The target is adenylate kinase from Halobacteria, and the binder is a 65-residue minibinder.

Target sequence: MAVTLVSGVTGVGLSSVCQAVRRGLGEEYKLINFGDVMLEQAATSGITTERKDLGELSQTQTRRLQRRAGEFVADEAQTADILLSTHLAVETSAGYIQGLPAEVLHDVSPTAFILVEADPETILERRRGSGRELREASERKVAFEQDLNRSAALQYARDQNAPVRFIENEGGIDEAAERMADTL

Starting binder: SEVEEETEREYKEFMRILKEVKDPDRRELFLESIEAIMEKSKGEDKLDAVQFMLPLLKYYVEQNR

The predicted pose of the binder on its target:
Amino acid sequence: MAVTLVSGVTGVGLSSVCQAVRRGLGEEYKLINFGDVMLEQAATSGITTERKDLGELSQTQTRRLQRRAGEFVADEAQTADILLSTHLAVETSAGYIQGLPAEVLHDVSPTAFILVEADPETILERRRGSGRELREASERKVAFEQDLNRSAALQYARDQNAPVRFIENEGGIDEAAERMADTL
Amino acid sequence: SEVEEETEREYKEFMRILKEVKDPDRRELFLESIEAIMEKSKGEDKLDAVQFMLPLLKYYVEQNR
């Protein structure tokens, strides 16, 4: 079975696009969010139940959670086609680190990459409209994050000899979801 | 150690390439990230993080030549 990795920075609408795609997926396809698996592992281990705390974990704790999440995805991929959503560059107190370390990337073995992108001002507007007082980020910071994510995706795709598809999500979620579904 | 020596070589290369970043805000964002890695990471985790960031910086510089 195959793993397709989909990625986009916070506020690009990745969750909404993936949920729309999920409604049309057959039973052999599973949508897995890498961060949700990490958070479940953290909660089970008594580390935290809050997603915002993941960025404050030690590198050792983060690497362990990433490894456990990767093992879960690899196990699921034995019997299902996986649409795996994740951030490829993650901001931590120790700077930006891999969202998917090399050993995890090799275990997951994505056969295709899909990047959902939007203009930084669109992303920033969406972050502000998400119900709240998120820490304000400049358009320049958002552009930086999206550039890191794009660069990481291209590097990972090269390592896996996998194609990369870019999808802009500037308007309708359903249109972006249709384009994503066509790639699967 | 070999890990520490390789990390220092990669960091020096990162800093050399960082001088080519023309946008001061972008240069500061890259600098803040690499300096946090060097200060707060250890051993192979530090090396892995520097090795992750270096090609990302190289890509940015190439796209903005």

Every structure and every outcome in this talk is a computer's prediction about the interface, not something measured at the bench.

## Variant 1: F52V

We began on helix 3 of the binder, at F52. In the starting design, which was our first working design, this phenylalanine lay against A89, I97, Q98 and A152 of the target, bridging strand and helix residues. The mutation swapped its aromatic ring for the much smaller side chain of valine.

What F52V does to predicted binding is weaken it, and by a large margin. The starting design stayed in place. V52 still touched the target's I97 and Q98, but its contacts with A89 and A152 were gone. Elsewhere, the binder's S33 lost its hydrogen bond to the backbone of Y96, and P55 lost its contact with Q155. A likely reason is size: valine is probably too small to fill the space that phenylalanine had occupied.

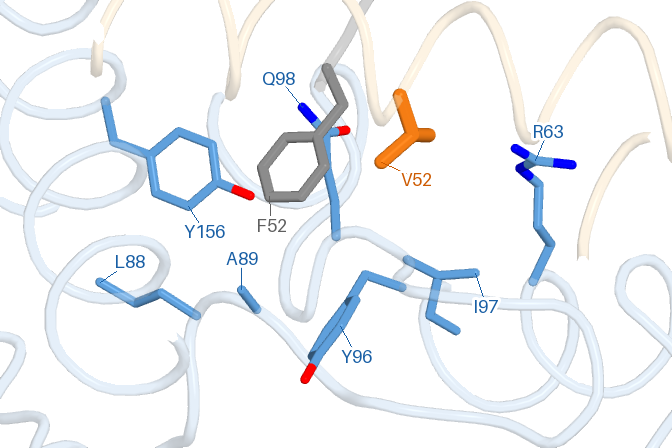
F52V in close-up, with the old side chain in gray, the new one in orange and target residues including A89, I97 and Q98 in blue. These views use one predicted model apiece and draw its polar contacts as dashes; some don't hold up in repeat predictions, and the text doesn't count them.

## Variant 2: A36L + F52Y

The next variant carried two mutations. On helix 2, the binder's A36 rested against A94 in a target loop, and here it became the larger leucine. On helix 3, F52 became tyrosine, which keeps the ring and adds a hydroxyl. The old F52 contacts were the same as before: A89, I97, Q98 and A152.

Owing to A36L + F52Y, the complex was predicted to weaken greatly, so neither mutation was kept. L36 touched G95 as well as A94, and Y52 formed a hydrogen bond to the backbone of the target's L88. Yet Y52 no longer met A89 or A152, and the binder's S33 and K40 lost their hydrogen bonds to the backbones of Y96 and S93. L29 picked up a contact with R140. With two mutations made together, this variant could not say which one did the harm.

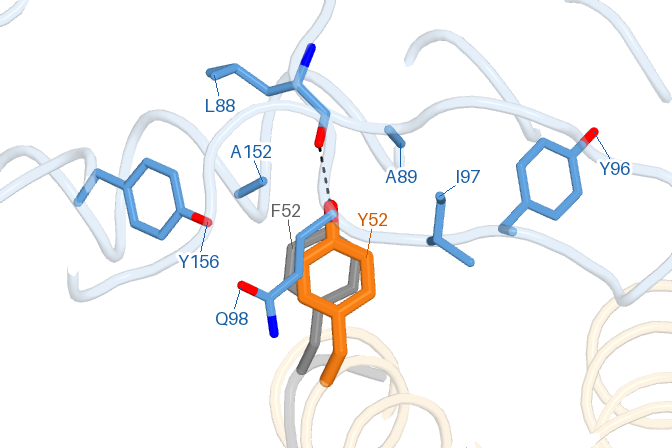
The F52Y part of the double variant, drawn with the target's L88, A89, I97, Q98 and A152.

## Variant 3: F52Y

This variant made the tyrosine mutation alone, again on the starting design. A36 stayed alanine, and the residue being replaced was the same F52, seated against A89, I97, Q98 and A152.

F52Y on its own appears strongly detrimental to predicted binding. The working design did not change. Y52 again made its hydrogen bond to the backbone of L88 and kept I97 and Q98, but lost A89 and A152. S33 lost its hydrogen bond to Y96, and A36 lost its contact with A94. So F52Y was enough to cause a large predicted loss without A36L. The added polar group probably suits this largely nonpolar contact poorly, and the new hydrogen bond did not make up for it.

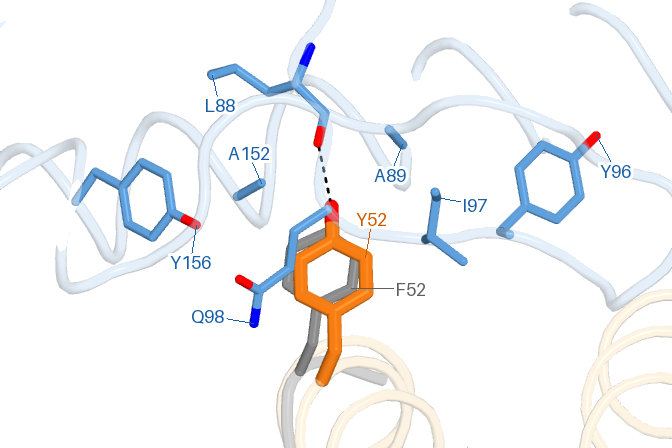
F52Y as a single mutation, shown beside the target's L88, A89, I97, Q98 and A152.

## Variant 4: I37S

We then moved to helix 2, where the binder's I37 only grazed the target loop and strand at A94, G95 and Y96. The mutation replaced this greasy, branched side chain with a small polar one.

What I37S does to predicted binding is strengthen it. The mutation was kept, and the working design now carried S37. The serine side chain formed a hydrogen bond to the backbone of the target's A94, and the two backbones were also predicted to bond at that point. F52 gained a contact with Y96, while K40 lost its hydrogen bond to the backbone of S93. Serine can hydrogen-bond through its side chain and isoleucine cannot, which may explain part of the gain.

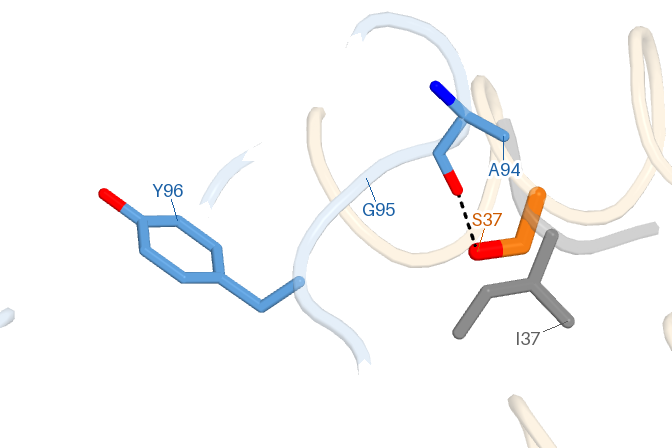
I37S next to the target's A94, G95 and Y96.

## Variant 5: P55N + Y59I

Working from the design with S37, this variant changed two neighbors on helix 3. P55 had only slight contact with the target's S151 and Q155. Y59 sat against S151 and L154 on a target helix. Proline became asparagine, and tyrosine became isoleucine.

Owing to P55N + Y59I, the complex was predicted to strengthen. Both mutations were kept alongside I37S. N55 now made firmer contact with Q155, and I59 held S151 and L154 while adding Q155. On helix 2, R26 reached A143, E28 formed a salt bridge with R140, and S33 touched Y96 in place of its former hydrogen bond there. The backbone bond between S37 and A94 was lost. Fuller contact around Q155 may have helped, but the two mutations came together and the credit cannot be divided.

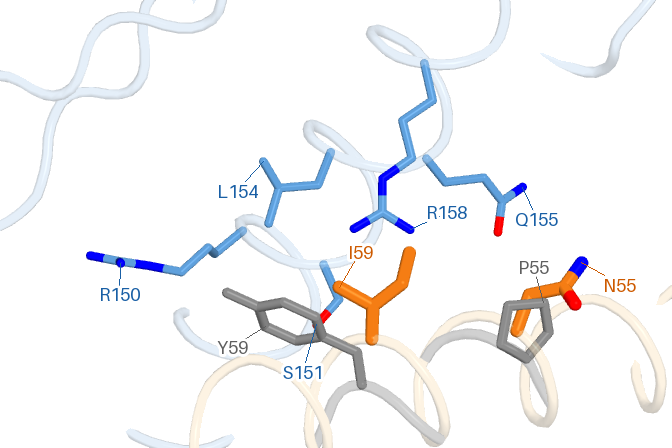
P55N and Y59I together, with the target's S151, L154 and Q155 among the residues drawn.

## Variant 6: Q63L

Near the end of helix 3, the binder's Q63 lay against L154 of the target. The mutation replaced this polar side chain with a nonpolar one of similar size.

Q63L appears inconsequential for predicted binding, and Q63 stayed in the working design. L63 kept L154 and added a contact with R150, and the backbone of the binder's L56 formed a hydrogen bond to S151. A leucine meeting a leucine is sensible chemistry, but the added contacts brought no clear predicted gain.

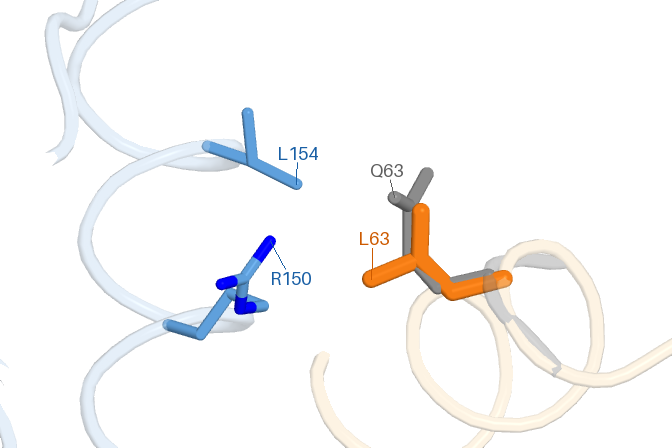
Q63L beside the target's R150 and L154.

## Variant 7: R26K + L56A

This variant touched both helices. R26, on helix 2, met A143 and F144 and formed a salt bridge with D147 of the target. L56, on helix 3, was set among L148, S151 and A152. Arginine became lysine, which keeps the positive charge, and leucine was cut back to alanine.

What R26K + L56A does to predicted binding is weaken it. Neither mutation was kept. K26 held its salt bridge with D147 and its contact with F144 but lost A143. A56 was left with only slight contact with L148 and S151. The binder's F30 also lost L148, and M53 lost Y96, although S33 and S37 each regained a hydrogen bond. Alanine's small size probably left the L56 site underfilled, but the pairing prevents a firm split of the blame.

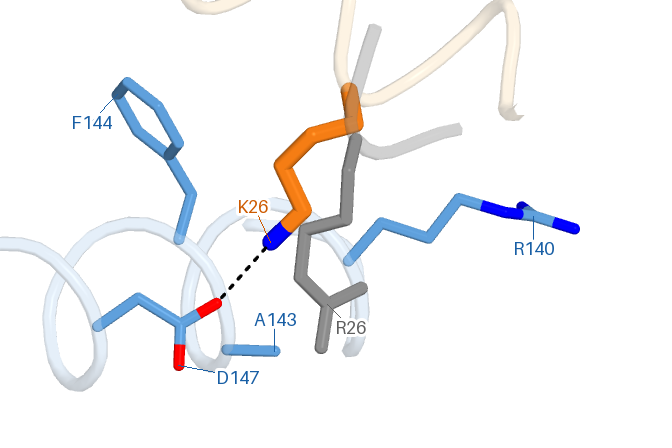
The R26K part of the double variant, with the target's R140, A143, F144 and D147.

## Variant 8: D45H

At D45 on helix 3, the binder's aspartate touched Q59 of the target and formed a salt bridge with R63. The mutation put a histidine there.

Owing to D45H, the complex was predicted to stay intact as before, and D45 remained. H45 still touched Q59 and formed a hydrogen bond to T60, but the salt bridge with R63 was gone. F52 also lost its contact with Y96. The new hydrogen bond may have offset the lost charge pairing.

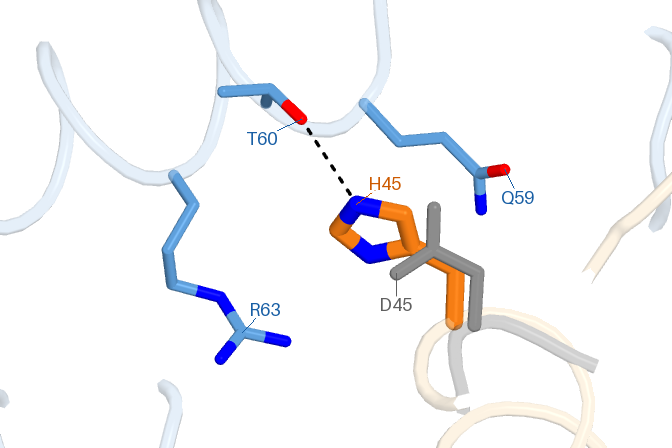
D45H shown with the target's Q59, T60 and R63.

## Variant 9: F30Y

The binder's F30, on helix 2, faced F144 and L148 on a target helix. F30Y kept the aromatic ring and added a hydroxyl.

F30Y appears inconsequential for predicted binding, so the working design kept phenylalanine. Y30 touched the same two residues, F144 and L148, while R26 nearby lost its contact with A143. The shared ring probably explains why the local contacts carried over.

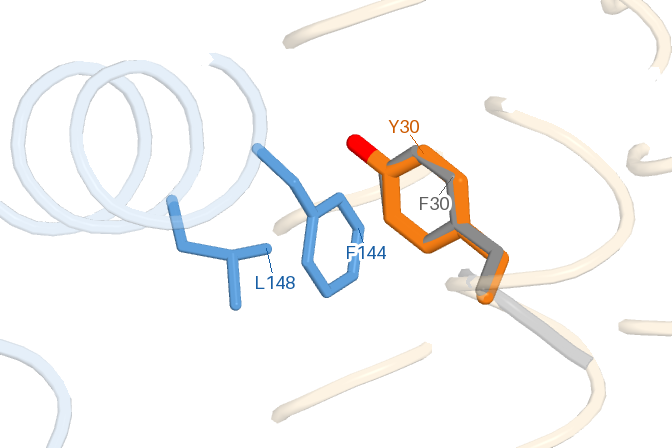
F30Y against the target's F144 and L148.

## Variant 10: S41N + E62T

Two distant sites changed here. S41, in a binder loop, had only slight contact with Q59 and A94. E62, on helix 3, formed a salt bridge with R158 of the target. Serine became the larger asparagine, and glutamate became the uncharged threonine.

What S41N + E62T does to predicted binding is leave it as is. Neither mutation was carried forward. N41 formed hydrogen bonds to Q59 and to the backbone of A94, while T62 had no steady contact with the target. S37 lost its own hydrogen bond to A94. Gains at one site may have balanced losses at the other, but this variant could not separate them.

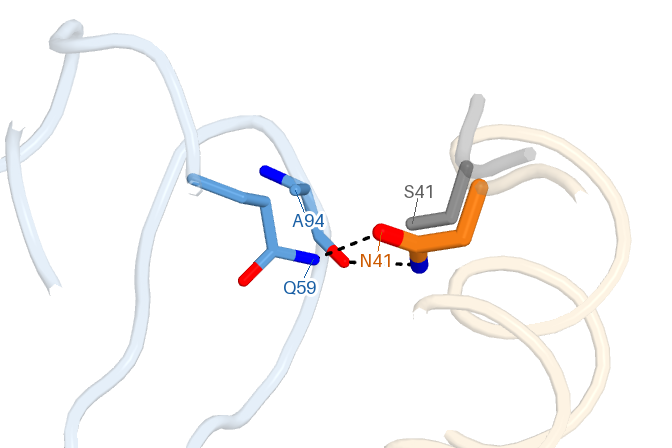
The S41N part of the double variant, near the target's Q59 and A94.

## Variant 11: S33A

On helix 2, the binder's S33 now touched Y96 without a hydrogen bond. S33A removed its hydroxyl.

Owing to S33A, the complex was predicted to stay intact as before, and serine stayed. A33 kept the contact with Y96. Since the hydroxyl was making no listed hydrogen bond in this working design, its removal probably cost little.

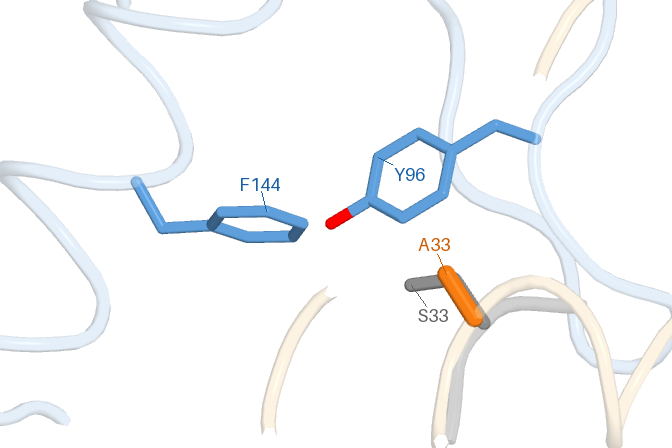
S33A with the target's Y96 and F144.

## Variant 12: S37I

This variant returned to position 37, restoring isoleucine in the newer background that held N55 and I59. S37 had been making a side-chain hydrogen bond to the backbone of the target's A94.

S37I appears inconsequential for predicted binding, and S37 was kept. I37 only skimmed A94, G95 and Y96, and S33 lost its contact with Y96. The binder's K40 regained a hydrogen bond to the backbone of S93, which may have compensated. Whatever serine had contributed earlier, its advantage was no longer evident in this background.

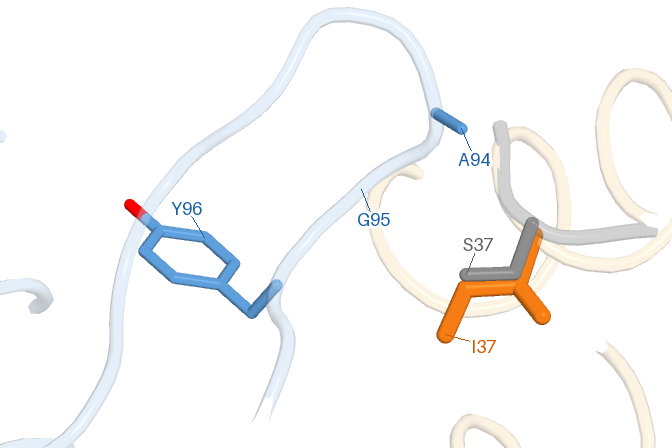
S37I beside the target's A94, G95 and Y96.

## Variant 13: D45Q

Back at D45, with its Q59 contact and its salt bridge to R63, the mutation was now to glutamine, which is polar but uncharged.

What D45Q does to predicted binding is leave it as is, and aspartate remained. Q45 still touched Q59, but with no charge it could not form the salt bridge with R63. F52 lost its contact with A152. The prediction seems not to depend heavily on that charge pairing.

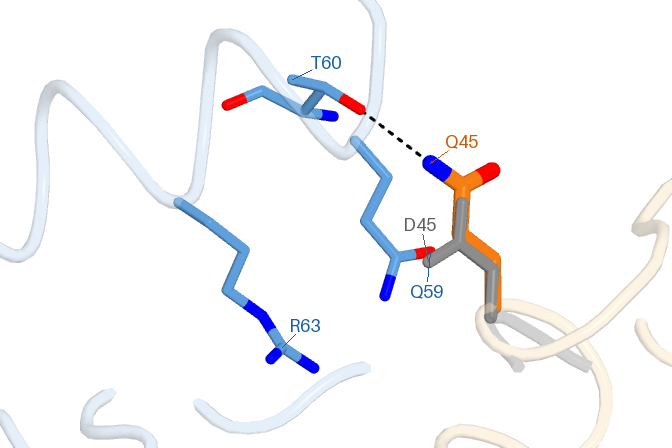
D45Q drawn with the target's Q59, T60 and R63.

## Variant 14: A49V

The binder's A49, on helix 3, had only slight contact with Y96. A49V made the side chain somewhat larger while keeping it nonpolar.

Owing to A49V, the complex was predicted to stay intact as before, and alanine was retained. V49 made contact with I97 on the target strand. The extra nonpolar bulk was evidently tolerated, but the added contact gave no clear predicted benefit.

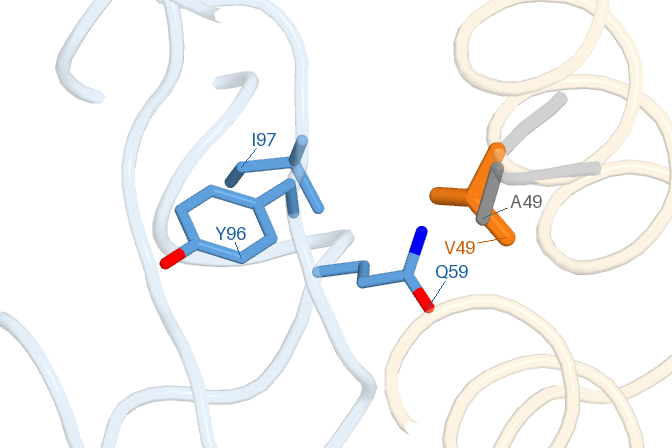
A49V near the target's Q59, Y96 and I97.

## Variant 15: D45E

A third mutation at D45 kept the negative charge but lengthened the side chain. The aspartate's partners were still Q59, by contact, and R63, by salt bridge.

D45E appears inconsequential for predicted binding, and the working design again kept D45. E45 touched Q59, but no salt bridge with R63 was predicted. The contacts do not explain why that bridge was missing, since glutamate carries the same charge.

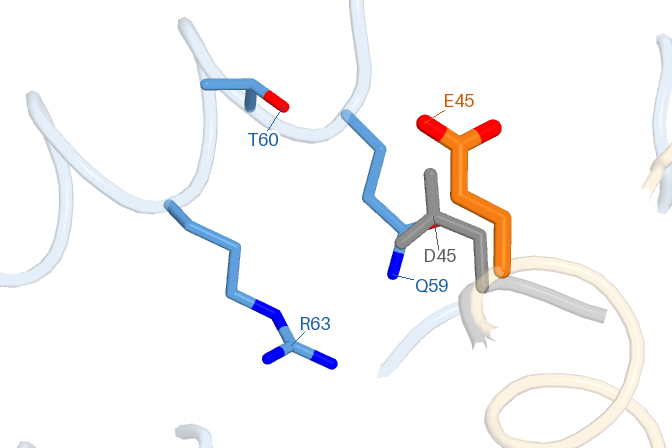
D45E with the target's Q59, T60 and R63.

## Variant 16: L29Q

The binder's L29, on helix 2, lay against R140, K141 and F144 of a target helix. L29Q replaced a nonpolar side chain with a polar one.

What L29Q does to predicted binding is leave it as is, so leucine stayed. Q29 kept F144 and formed a hydrogen bond to the backbone of R140, but lost K141. The new polar interaction may have made up for the reduced nonpolar contact.

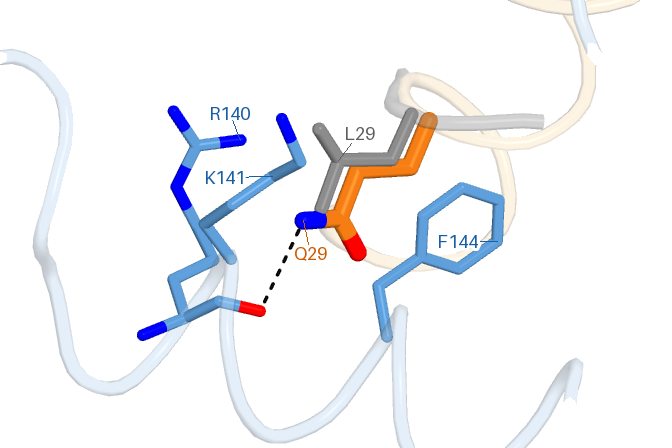
L29Q beside the target's R140, K141 and F144.

## Variant 17: R26F + A36W

Two helix 2 positions changed together. R26 touched A143 and F144 and held a salt bridge with D147, while A36 had slight contact with S93, A94 and G95. Both became large aromatics.

Owing to R26F + A36W, the complex was predicted to stay intact as before. Neither mutation was carried forward. F26 touched A143, F144 and D147, without the salt bridge. W36 reached E91, T92, S93 and G95 and formed a hydrogen bond to the backbone of S93, while S37 lost its bond to A94. The broader aromatic contact may have offset the lost charge pairing, though the two effects cannot be separated.

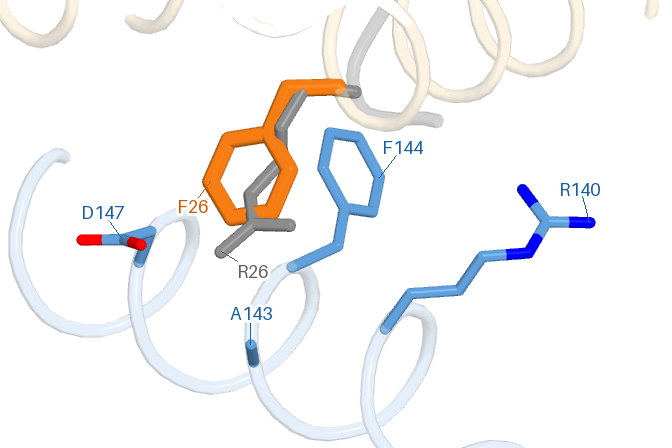
The R26F part of the double variant, with the target's R140, A143, F144 and D147.

## Variant 18: L29F

The last variant returned to L29 and its contacts with R140, K141 and F144, this time adding an aromatic ring.

L29F appears inconsequential for predicted binding, and L29 was kept. F29 touched the same three residues. E28 lost its salt bridge with R140, and F52 lost its contact with A152. Both side chains are large and nonpolar, which probably explains the similar local contacts.

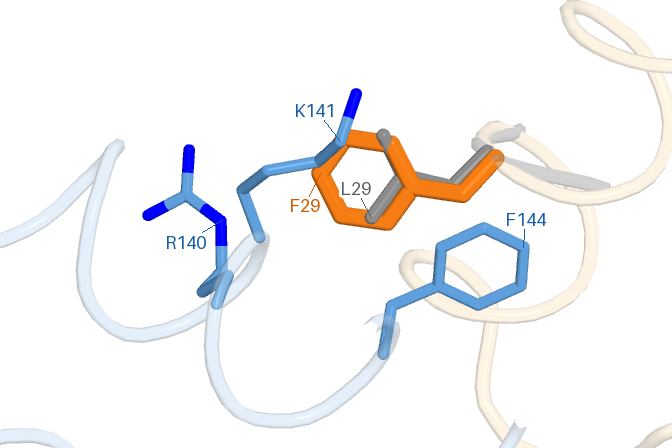
L29F with the target's R140, K141 and F144.

## The final design

The best design overall was therefore the starting binder with I37S + P55N + Y59I. It was predicted to bind better than the start, with a confidently predicted interface.

Final binder: SEVEEETEREYKEFMRILKEVKDPDRRELFLESIEASMEKSKGEDKLDAVQFMLNLLKIYVEQNR

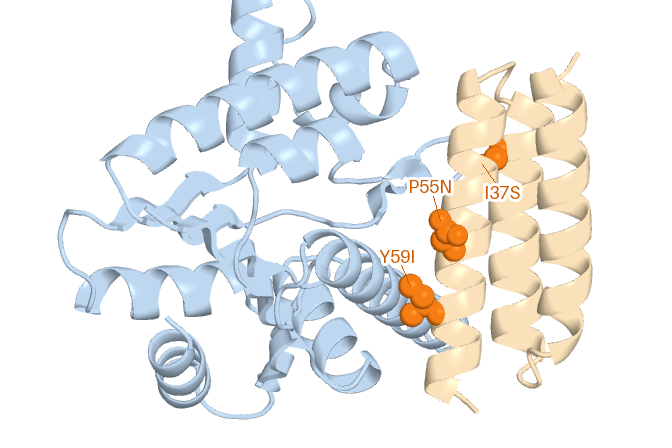
The whole final complex, with the target in pale blue, the binder in pale orange and the changed side chains as orange spheres.

## What this target wants from a binder

The predictions favor a nonpolar core on helix 3, centered on F52. That position wants phenylalanine: both valine and tyrosine brought large predicted losses, and both lost contact with the target's A89 and A152. Losing A152 alone, as happened in some later variants, was not costly. L56 probably needs a full-sized nonpolar side chain as well, though its only test came paired with R26K.

Further along helix 3, asparagine at 55 and isoleucine at 59 were favored as a pair, close to S151, L154 and Q155. Their separate contributions remain unknown.

On helix 2, F30 and L29 face the target's F144. Position 30 accepted phenylalanine or tyrosine, and position 29 accepted leucine, phenylalanine or glutamine, so neither demands one exact side chain. Serine at 37 helped in the starting background but made no clear difference later, so it is a reasonable choice, not a fixed rule.

Charge pairing suits the target's R63, R140, D147 and R158, but no single salt bridge proved essential in these predictions. Position 45 tolerated histidine, glutamine and glutamate, all without the bridge to R63. Losing the bridges from R26 and E62 was also tolerated, though only in paired variants.

The main things to avoid are shrinking F52 or giving it a hydroxyl, and, more tentatively, cutting L56 back to alanine. A new hydrogen bond or an extra contact is not enough to recommend a mutation: F52Y gained a bond and was still predicted to bind much worse, while Q63L and A49V gained contacts without a clear improvement.